# Antibody Fv design against the citrate lyase gamma chain

This site on the bacterial citrate lyase gamma chain poses a problem of mixed chemistry. Its strands expose hydrophobic side chains right beside glutamates and lysines, so a binder has to cover a greasy surface without burying charges that have no partner.

Target sequence: MKPKHKAQAGTFESSDIMVLIEPINDGEENSIELSSNVDKHFSQQIKNAINQVLEAYDISGVHLIAKDKGALTPTIKARVETAVKRSLDMQKGTLQ

Starting Fv: VH: QVQLQESGPGLVKPSQTLSLTCSFSGFSDDENRYRLGWIRQPSGKGLEWLAYIYSSGKTKYNPSLKSRLTISKDTSKNQVSLKITSVTAADTAVYFCARQQRRRIDYWGQGTLVTVSS VL: DIQMTQSTSSLSASVGDRVTITCRASQRIDYAVAWYQQKPGKAVKLLIYYMFLLGSGVPSRFSGSGSGTDYTLTISSLQQEDFATYFCQQMGTTPKTFGQGTKLEIK

Backbone model:
């Protein structure tokens, strides 16, 4: 799936992560740029969590930009999922 | 290391063509990842983007300069050139060579002063 | 074209001060802002891109914030080498326009 437009989720507050998504129009691979104060090992864990969500949605052609303020893995995954859904216009809260 | 070095005439008379060259090194332009280009700054004033050239050879120009600009690249010499035709005193500025990535200009040359004067 | 306005042309501050420089866009730019440092006789240096990402080798005392049309550069504890002119640039749409600059001077 490819994003239809830019989207965002999360905040810049402590224990959160701000996630920004923009489409890459020329079919480039996904790219992730992360700002976090954690060391290289934990930075890779954050990127792995982001990629797990992107893979789960079969997302291609995104530039994802994130600012981590100490978010836990479940929060990271939730913010990335929300940003992905918003970029696909899947955030319509229908009950079925 | 990434290096960008401008070369220019110093002094140009009004109505002539201003020609600038930037020699670059320390990176590979093997993907459409980088854009090389020109930015100028008149004395005591702000920065003005002029043009970029992509690795593919595609160009983009500042539309306000009425197509007086021509940017070109010589990959065999690792050089980017800019021409500005029909110059006036308003073209007096420091001219910077620049490398652009996505959402940023990550390297700038030192700049070269060009004065347009009789 | 998107205009970038730095309403303050000059600031005076002392070493150790917290300094904030503001930039306003004429329309929303969705965090696509870069900040540059310029000193006389030196190459312009990238500080911040995409509002909050640090350029290579940039000290952590530099940070960015903002949203919508209003963006700021903050220096948390001013150092002697930070006295310079600072430019914002919008990177969302062509032409990628610059602010007029804010000169940071020693008090």
């Amino acid at each position: 799936m490819k994003p239809k437009h830019k989207a965002q989720a999360g905040t810049f507050e402590s224990s959160d992560i701000m996630v920004l998504i923009e489409p890459i129009n020329d079919g480039e691979e996904n790219s992730i740029e992360l700002s976090s104060n954690v060391d290289k090992h934990f930075s890779q864990q954050i990127k792995n969590a982001i990629n797990q969500v992107l893979e789960a949605y079969d997302i291609s052609g995104v530039h994802l930009i994130a600012k981590d303020k100490g978010a836990l893995t479940p929060t990271i995954k939730a913010r990335v999922e929300t940003a992905v859904k918003r970029s696909l216009d899947m955030q319509k809260g229908t009950l079925q | 290391q990434v290096q960008l070095q401008e070369s220019g005439p110093g002094l140009v008379k009004p109505s002539q063509t201003l020609s600038l060259t930037c020699s670059f090194s320390g990176f590979s332009d093997d993907e459409n990842r980088y854009r090389l280009g020109w930015i100028r700054q008149p004395s005591g004033k702000g920065l003005e983007w002029l043009a970029y050239i992509y690795s593919s050879g595609k160009t983009k120009y500042n539309p306000s300069l009425k197509s007086r600009l021509t940017i070109s690249k010589d990959t065999s010499k690792n050089q980017v050139s800019l021409k500005i035709t029909s110059v006036t005193a308003a073209d007096t500025a420091v001219y910077f060579c620049a490398r652009q990535q996505r959402r940023r200009i990550d390297y700038w040359g030192q700049g070269t002063l060009v004065t347009v004067s009789s | 074209d998107i205009q970038m306005t730095q309403s303050t042309s000059s600031l005076s501050a002392s070493v150790g001060d917290r300094v904030t420089i503001t930039c306003r866009a004429s329309q929303r730019i969705d965090y696509a802002v870069a900040w540059y440092q310029q000193k006389p006789g030196k190459a312009v240096k990238l500080l911040i891109y995409y509002m909050f990402l640090l350029g290579s080798g940039v000290p952590s005392r530099f940070s960015g914030s903002g949203s919508g049309t209003d963006y700021t550069l903050t220096i948390s504890s001013l150092q002697q080498e930070d006295f310079a002119t600072y430019f914002c640039q919008q990177m969302g749409t062509t032409p990628k326009t610059f602010g007029q600059g804010t000169k940071l001077e020693i008090k």

All structures and effects described here come from computed models and ratings of their interfaces, not from measurement. HC and LC mark the binder's heavy and light chains, each numbered sequentially rather than by an antibody scheme.

In the starting design, HC R102 and R103 of CDR-H3 form salt bridges with target E22, and HC R104 forms one with target E33. LC Y50 hydrogen-bonds to target E22, and LC Y49 to target E33. LC Y31, M51, F52 and L53 together cover the hydrophobic patch around target F12, L20 and I65. Each step modifies the working design, meaning the best one so far, and is compared with it.

Step 1. Replacing R with Y at HC position 104 (CDR-H3) and A with Y at LC position 32 (CDR-L1) is predicted to be strongly deleterious. HC R104 pairs with target E33, while LC A32 has no consistent contact. The variant cannot be placed reliably on the target, so its contacts are unknown. Losing the salt bridge is a plausible cause, although this step cannot separate the replacements. Neither is kept.

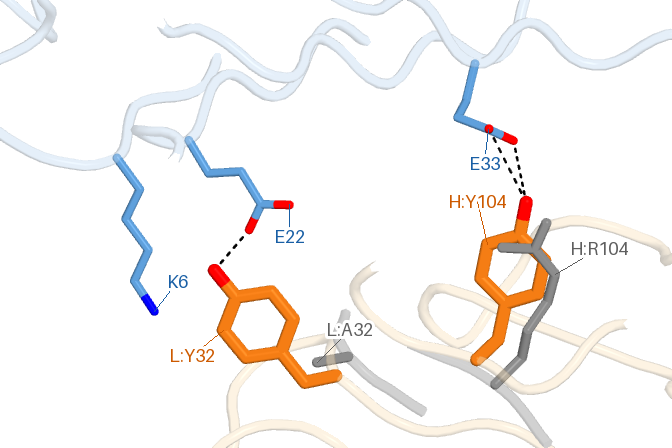
A to Y at LC position 32 and R to Y at HC position 104, with old side chains in gray, new ones in orange, and target K6, E22 and E33 in blue. The close-ups each come from a single predicted structure, whose polar contacts are dashed; only those that persist from model to model count as bonds in the text.

Step 2. With Y to H at LC position 31 (CDR-L1), predicted affinity is much lower. The tyrosine rests against target F12 and L20, and the histidine variant has no dependable bound model. A smaller, more polar ring probably covers these hydrophobic side chains poorly. The tyrosine stays.

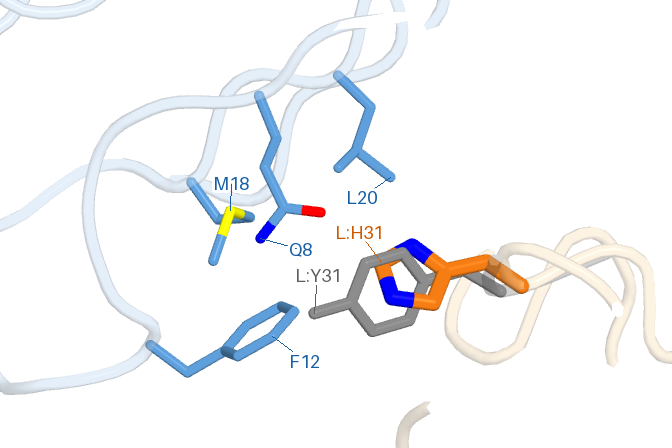
Y to H at LC position 31, overlaid on the earlier pose beside target Q8, F12, M18 and L20.

Step 3. R to N at HC position 103 (CDR-H3), together with L to H at LC position 53 (CDR-L2), makes predicted binding far weaker. The arginine neutralizes target E22, and the leucine lies against target E33, S35 and I65. Where the variant sits is uncertain. It gives up both a positive charge and a nonpolar contact, either of which could matter, and is discarded.

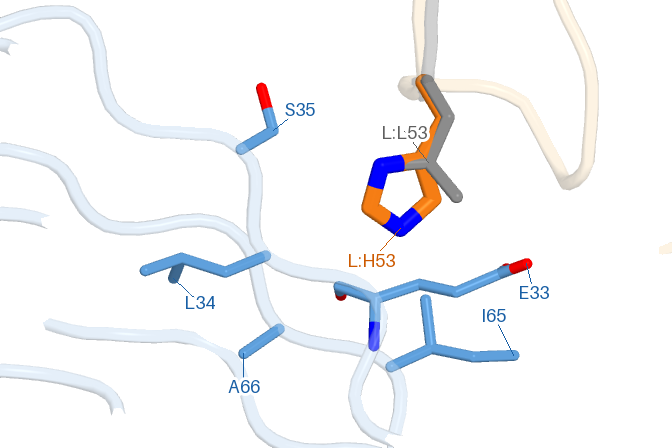
L to H at LC position 53, near target E33, S35 and I65.

Step 4. The same positions change again, with R to L at HC position 103 and L to W at LC position 53, and predicted affinity falls sharply. No trustworthy pose emerges. Leucine cannot replace the salt bridge to target E22, and tryptophan, though hydrophobic, may be too bulky beside target S35 and I65. The blame cannot be divided, and the working design is unchanged.

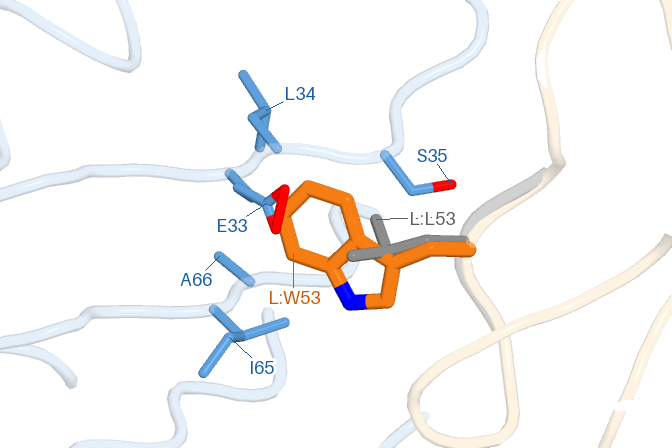
L to W at LC position 53, superimposed on the earlier pose with target E33, S35 and I65.

Step 5. Y to F at LC position 31 is predicted to be neutral. Phenylalanine meets target F12 and L20 just as tyrosine does. Read alongside step 2, this suggests that the position needs a hydrophobic ring and has little use for the hydroxyl. With no clear gain, the replacement is not adopted here.

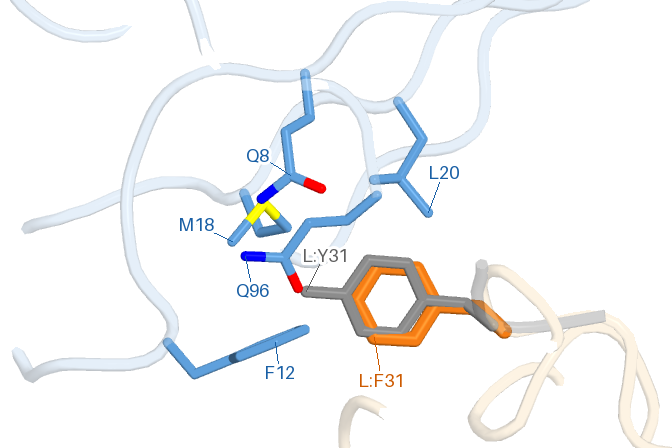
Y to F at LC position 31, with target Q8, F12, M18 and L20.

Step 6. Combining Y to F at LC position 31 with A to Y at LC position 32 is predicted to be beneficial. LC F31 now touches target M18 as well as F12 and L20. Where alanine makes no lasting contact, LC Y32 lies against target K6 and hydrogen-bonds to target E22. Elsewhere, LC F52 loses touch with target L20. Because LC F31 alone is neutral, the gain points to LC Y32, at least with this neighbor. Its ring can cover the lysine's aliphatic stem while its hydroxyl serves the carboxylate. This also casts suspicion on the HC replacement in step 1. LC F31 and Y32 both enter the working design.

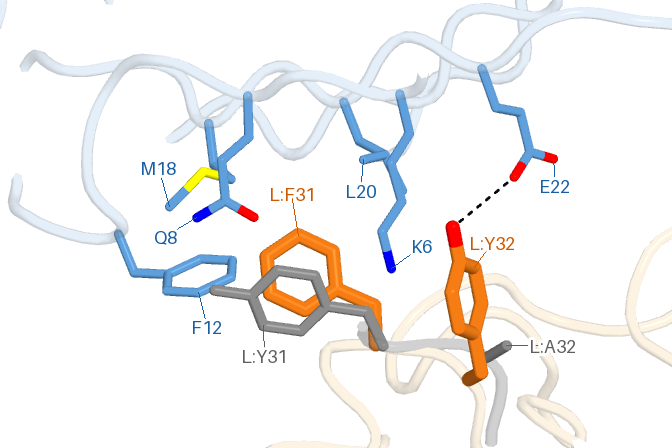
Y to F at LC position 31 and A to Y at LC position 32, among target K6, F12, M18, L20 and E22.

Step 7. In CDR-H1, N to W at HC position 32 and R to Y at HC position 33 leave predicted binding much weaker. The asparagine has a backbone hydrogen bond with target N25, and the arginine leans on target E28. The variant has no credible docked arrangement. Large aromatic groups may suit this polar, acidic target loop poorly, especially when a positive charge is lost too. Both are dropped.

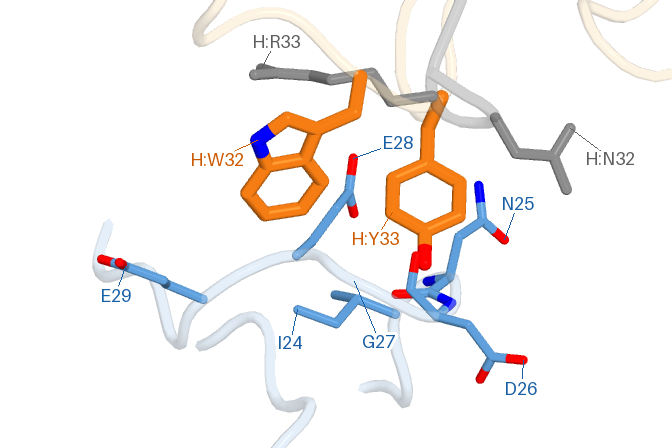
N to W at HC position 32 and R to Y at HC position 33, overlaid on the earlier pose along target I24 through E29.

Step 8. Y to H at LC position 50 (CDR-L2) is predicted to be highly deleterious. The tyrosine spans both kinds of surface, contacting target L20, E22, H63 and I65 and hydrogen-bonding to that glutamate. The variant's placement is unresolved, but histidine is probably too short to make the same bond while covering the same area. LC Y50 is retained.

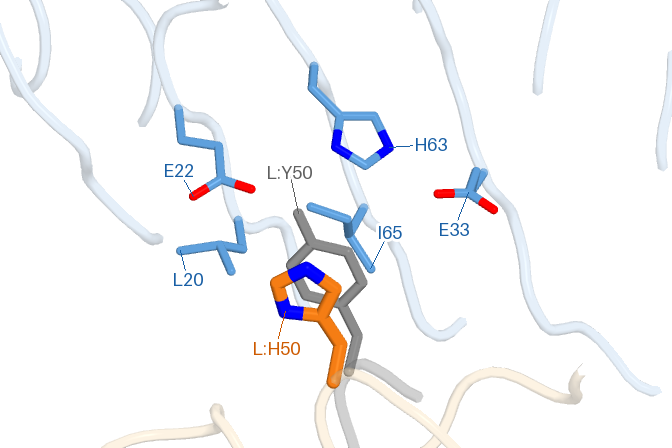
Y to H at LC position 50, facing target L20, E22, E33, H63 and I65.

Step 9. After D to N at LC position 30 (CDR-L1) and F to L at LC position 52 (CDR-L2), predicted affinity is far lower. The aspartate forms a salt bridge with target K6, and the phenylalanine spreads across target F12, S35, I65, A66 and K67. The variant's model is too uncertain to read contacts from. The lost charge, the smaller hydrophobic surface or both could be responsible, and neither replacement goes forward.

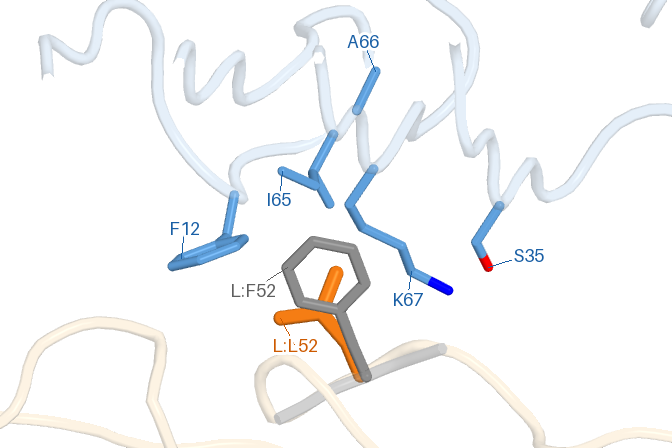
F to L at LC position 52, with target F12, S35, I65, A66 and K67.

Step 10. V to I at LC position 33 (CDR-L1) and G to Y at LC position 92 (CDR-L3) give stronger predicted binding. Neither original residue engages the target consistently, nor does the new isoleucine. LC Y92, however, settles against target K6 and makes a backbone hydrogen bond with it. That is the visible explanation, though the isoleucine could help through packing within the binder, and neither is tested alone. Both are carried forward.

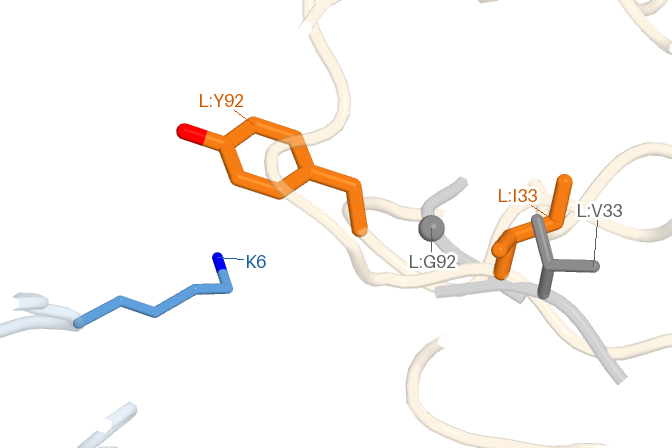
G to Y at LC position 92 and V to I at LC position 33, shown with target K6.

Step 11. With N to H at HC position 32 and Y to N at LC position 32, predicted binding weakens greatly. In the working design, HC N32 now touches target D26 and hydrogen-bonds to its backbone, while LC Y32 links target K6 and E22. No reliable complex is obtained for the variant. An asparagine likely lacks the reach of the LC tyrosine, in keeping with step 6, but the HC change may also contribute. The pair is rejected.

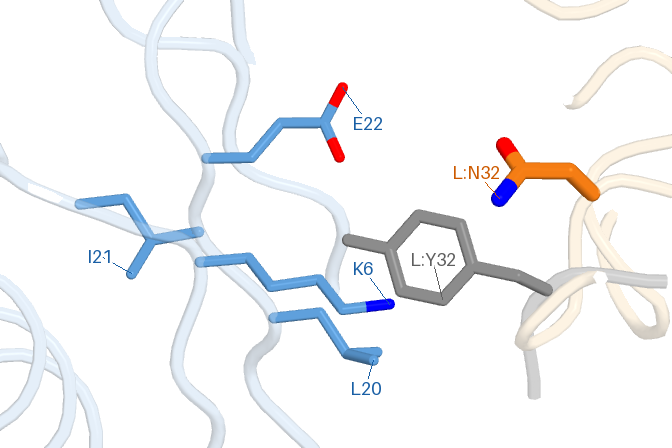
Y to N at LC position 32, near target K6, L20, I21 and E22.

Step 12. For K to D at HC position 60 (CDR-H2), predicted affinity is higher. Neither side chain makes a persistent contact with the target, so the contacts do not explain the gain. The charge reversal joins the working design.

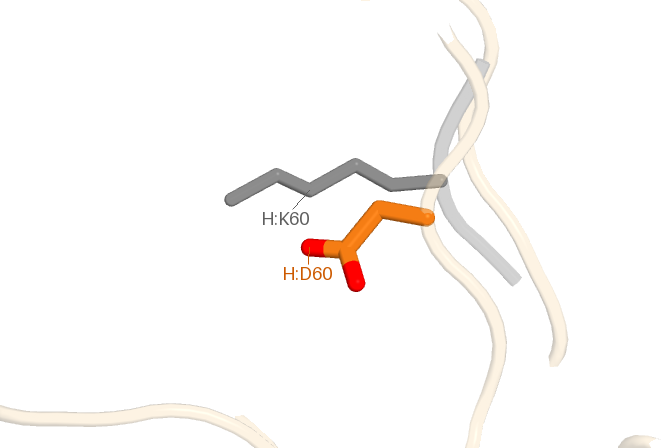
K to D at HC position 60, with no target residue near enough to draw.

Step 13. R to K at HC position 33 leaves predicted binding essentially unchanged. Both side chains only graze target E28. This peripheral position seems to accept either positive residue, although that does not show that the charge is needed. The working design keeps its arginine.

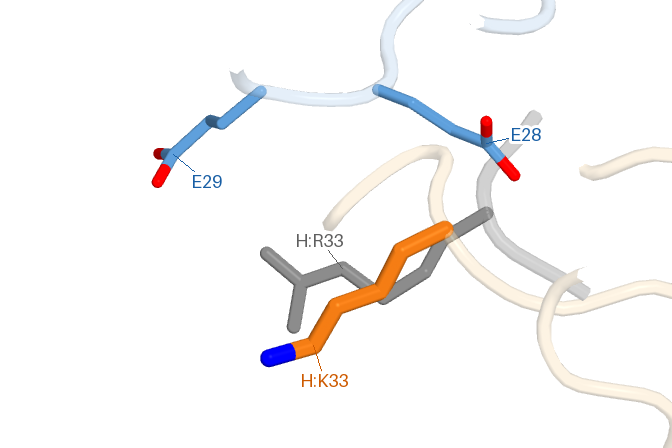
R to K at HC position 33, beside target E28 and E29.

Step 14. On its own, L to R at LC position 53 is predicted to be severely deleterious. The leucine fits against target E33, S35 and I65, whereas the arginine variant finds no well-defined pose. A nearby glutamate is evidently not enough to make a positive charge welcome. A compact nonpolar side chain seems to be needed, which also fits the histidine and tryptophan variants of steps 3 and 4. The leucine remains.

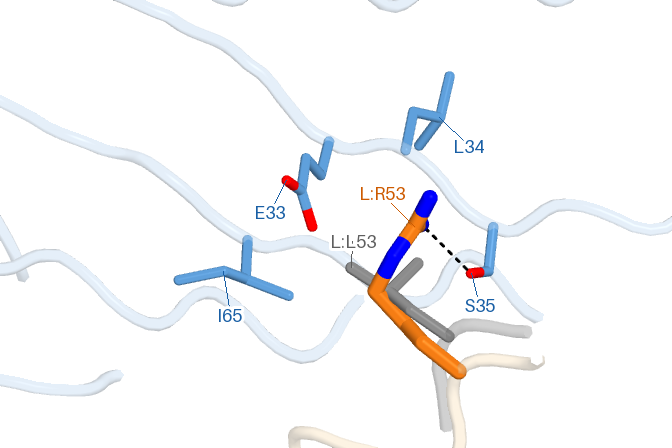
L to R at LC position 53, with target E33, L34, S35 and I65.

Step 15. Q to A at HC position 100 (CDR-H3) lowers predicted affinity. Neither residue has a stable target contact, yet the interface shifts. HC R102 loses its hydrogen bond to the backbone of target E29, and LC Y92 no longer rests on target K6. In exchange, LC D30 regains a salt bridge with target K6, LC Y32 and Y50 reach target L20, and HC R103 is no longer close to the like charge of target K6. The glutamine may therefore act indirectly by supporting the shape of CDR-H3, and it is kept.

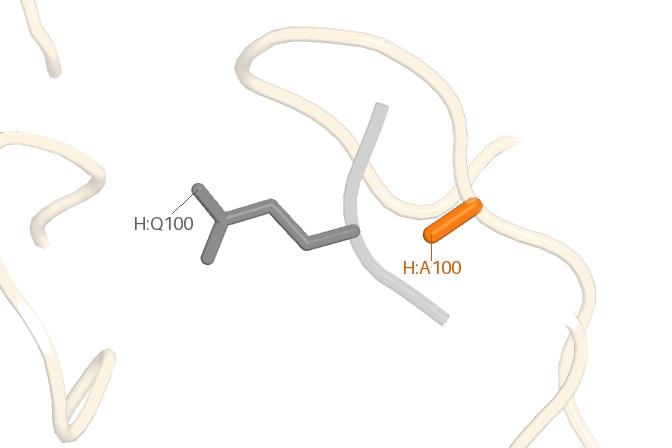
Q to A at HC position 100, with no target residue within drawing range.

The best design overall is the one from step 12, whose predicted binding is far stronger than the starting design's and whose interface is modelled with confidence. Its LC carries Y to F at position 31, A to Y at 32, V to I at 33 and G to Y at 92, and its HC carries K to D at position 60.

Final Fv: VH: QVQLQESGPGLVKPSQTLSLTCSFSGFSDDENRYRLGWIRQPSGKGLEWLAYIYSSGKTDYNPSLKSRLTISKDTSKNQVSLKITSVTAADTAVYFCARQQRRRIDYWGQGTLVTVSS VL: DIQMTQSTSSLSASVGDRVTITCRASQRIDFYIAWYQQKPGKAVKLLIYYMFLLGSGVPSRFSGSGSGTDYTLTISSLQQEDFATYFCQQMYTTPKTFGQGTKLEIK

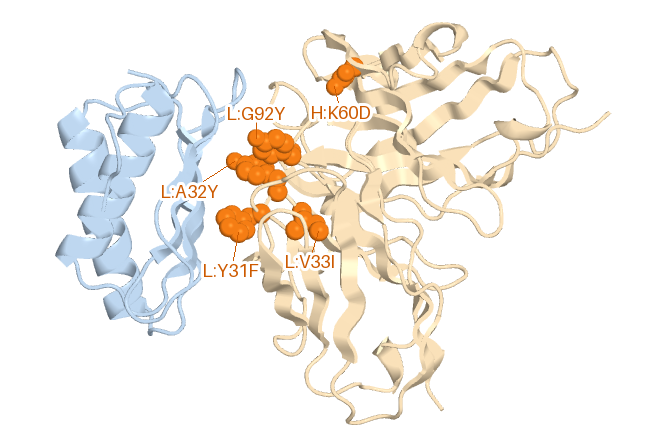
The whole final complex, with the target in pale blue, the binder in pale orange and the side chains that differ from the start as orange spheres.

Against this target, the predictions favor a hydrophobic LC surface bordered by partners for the charged residues. The patch around target F12, M18, L20 and I65 is best served by phenylalanine or tyrosine at LC position 31, a compact leucine at 53 and probably a broad ring at 52. At the border, they favor tyrosines, with LC Y32 and Y50 bonding to target E22 and LC Y32 and Y92 lying against target K6. LC Y49 and M51 also make contact but are never varied.

The modelled salt bridges come from HC R102, R103 and R104, which meet target E28, E22 and E33 respectively, although none is tested alone. Aspartate is preferred to lysine at HC position 60 for reasons that remain unclear. The predictions argue most directly against histidine at LC positions 31 and 50 and arginine at LC position 53. On the weaker evidence of paired replacements, they also discourage removing CDR-H3 charges, shrinking LC Y32 or F52, and putting bulky aromatics against the target's acidic loop.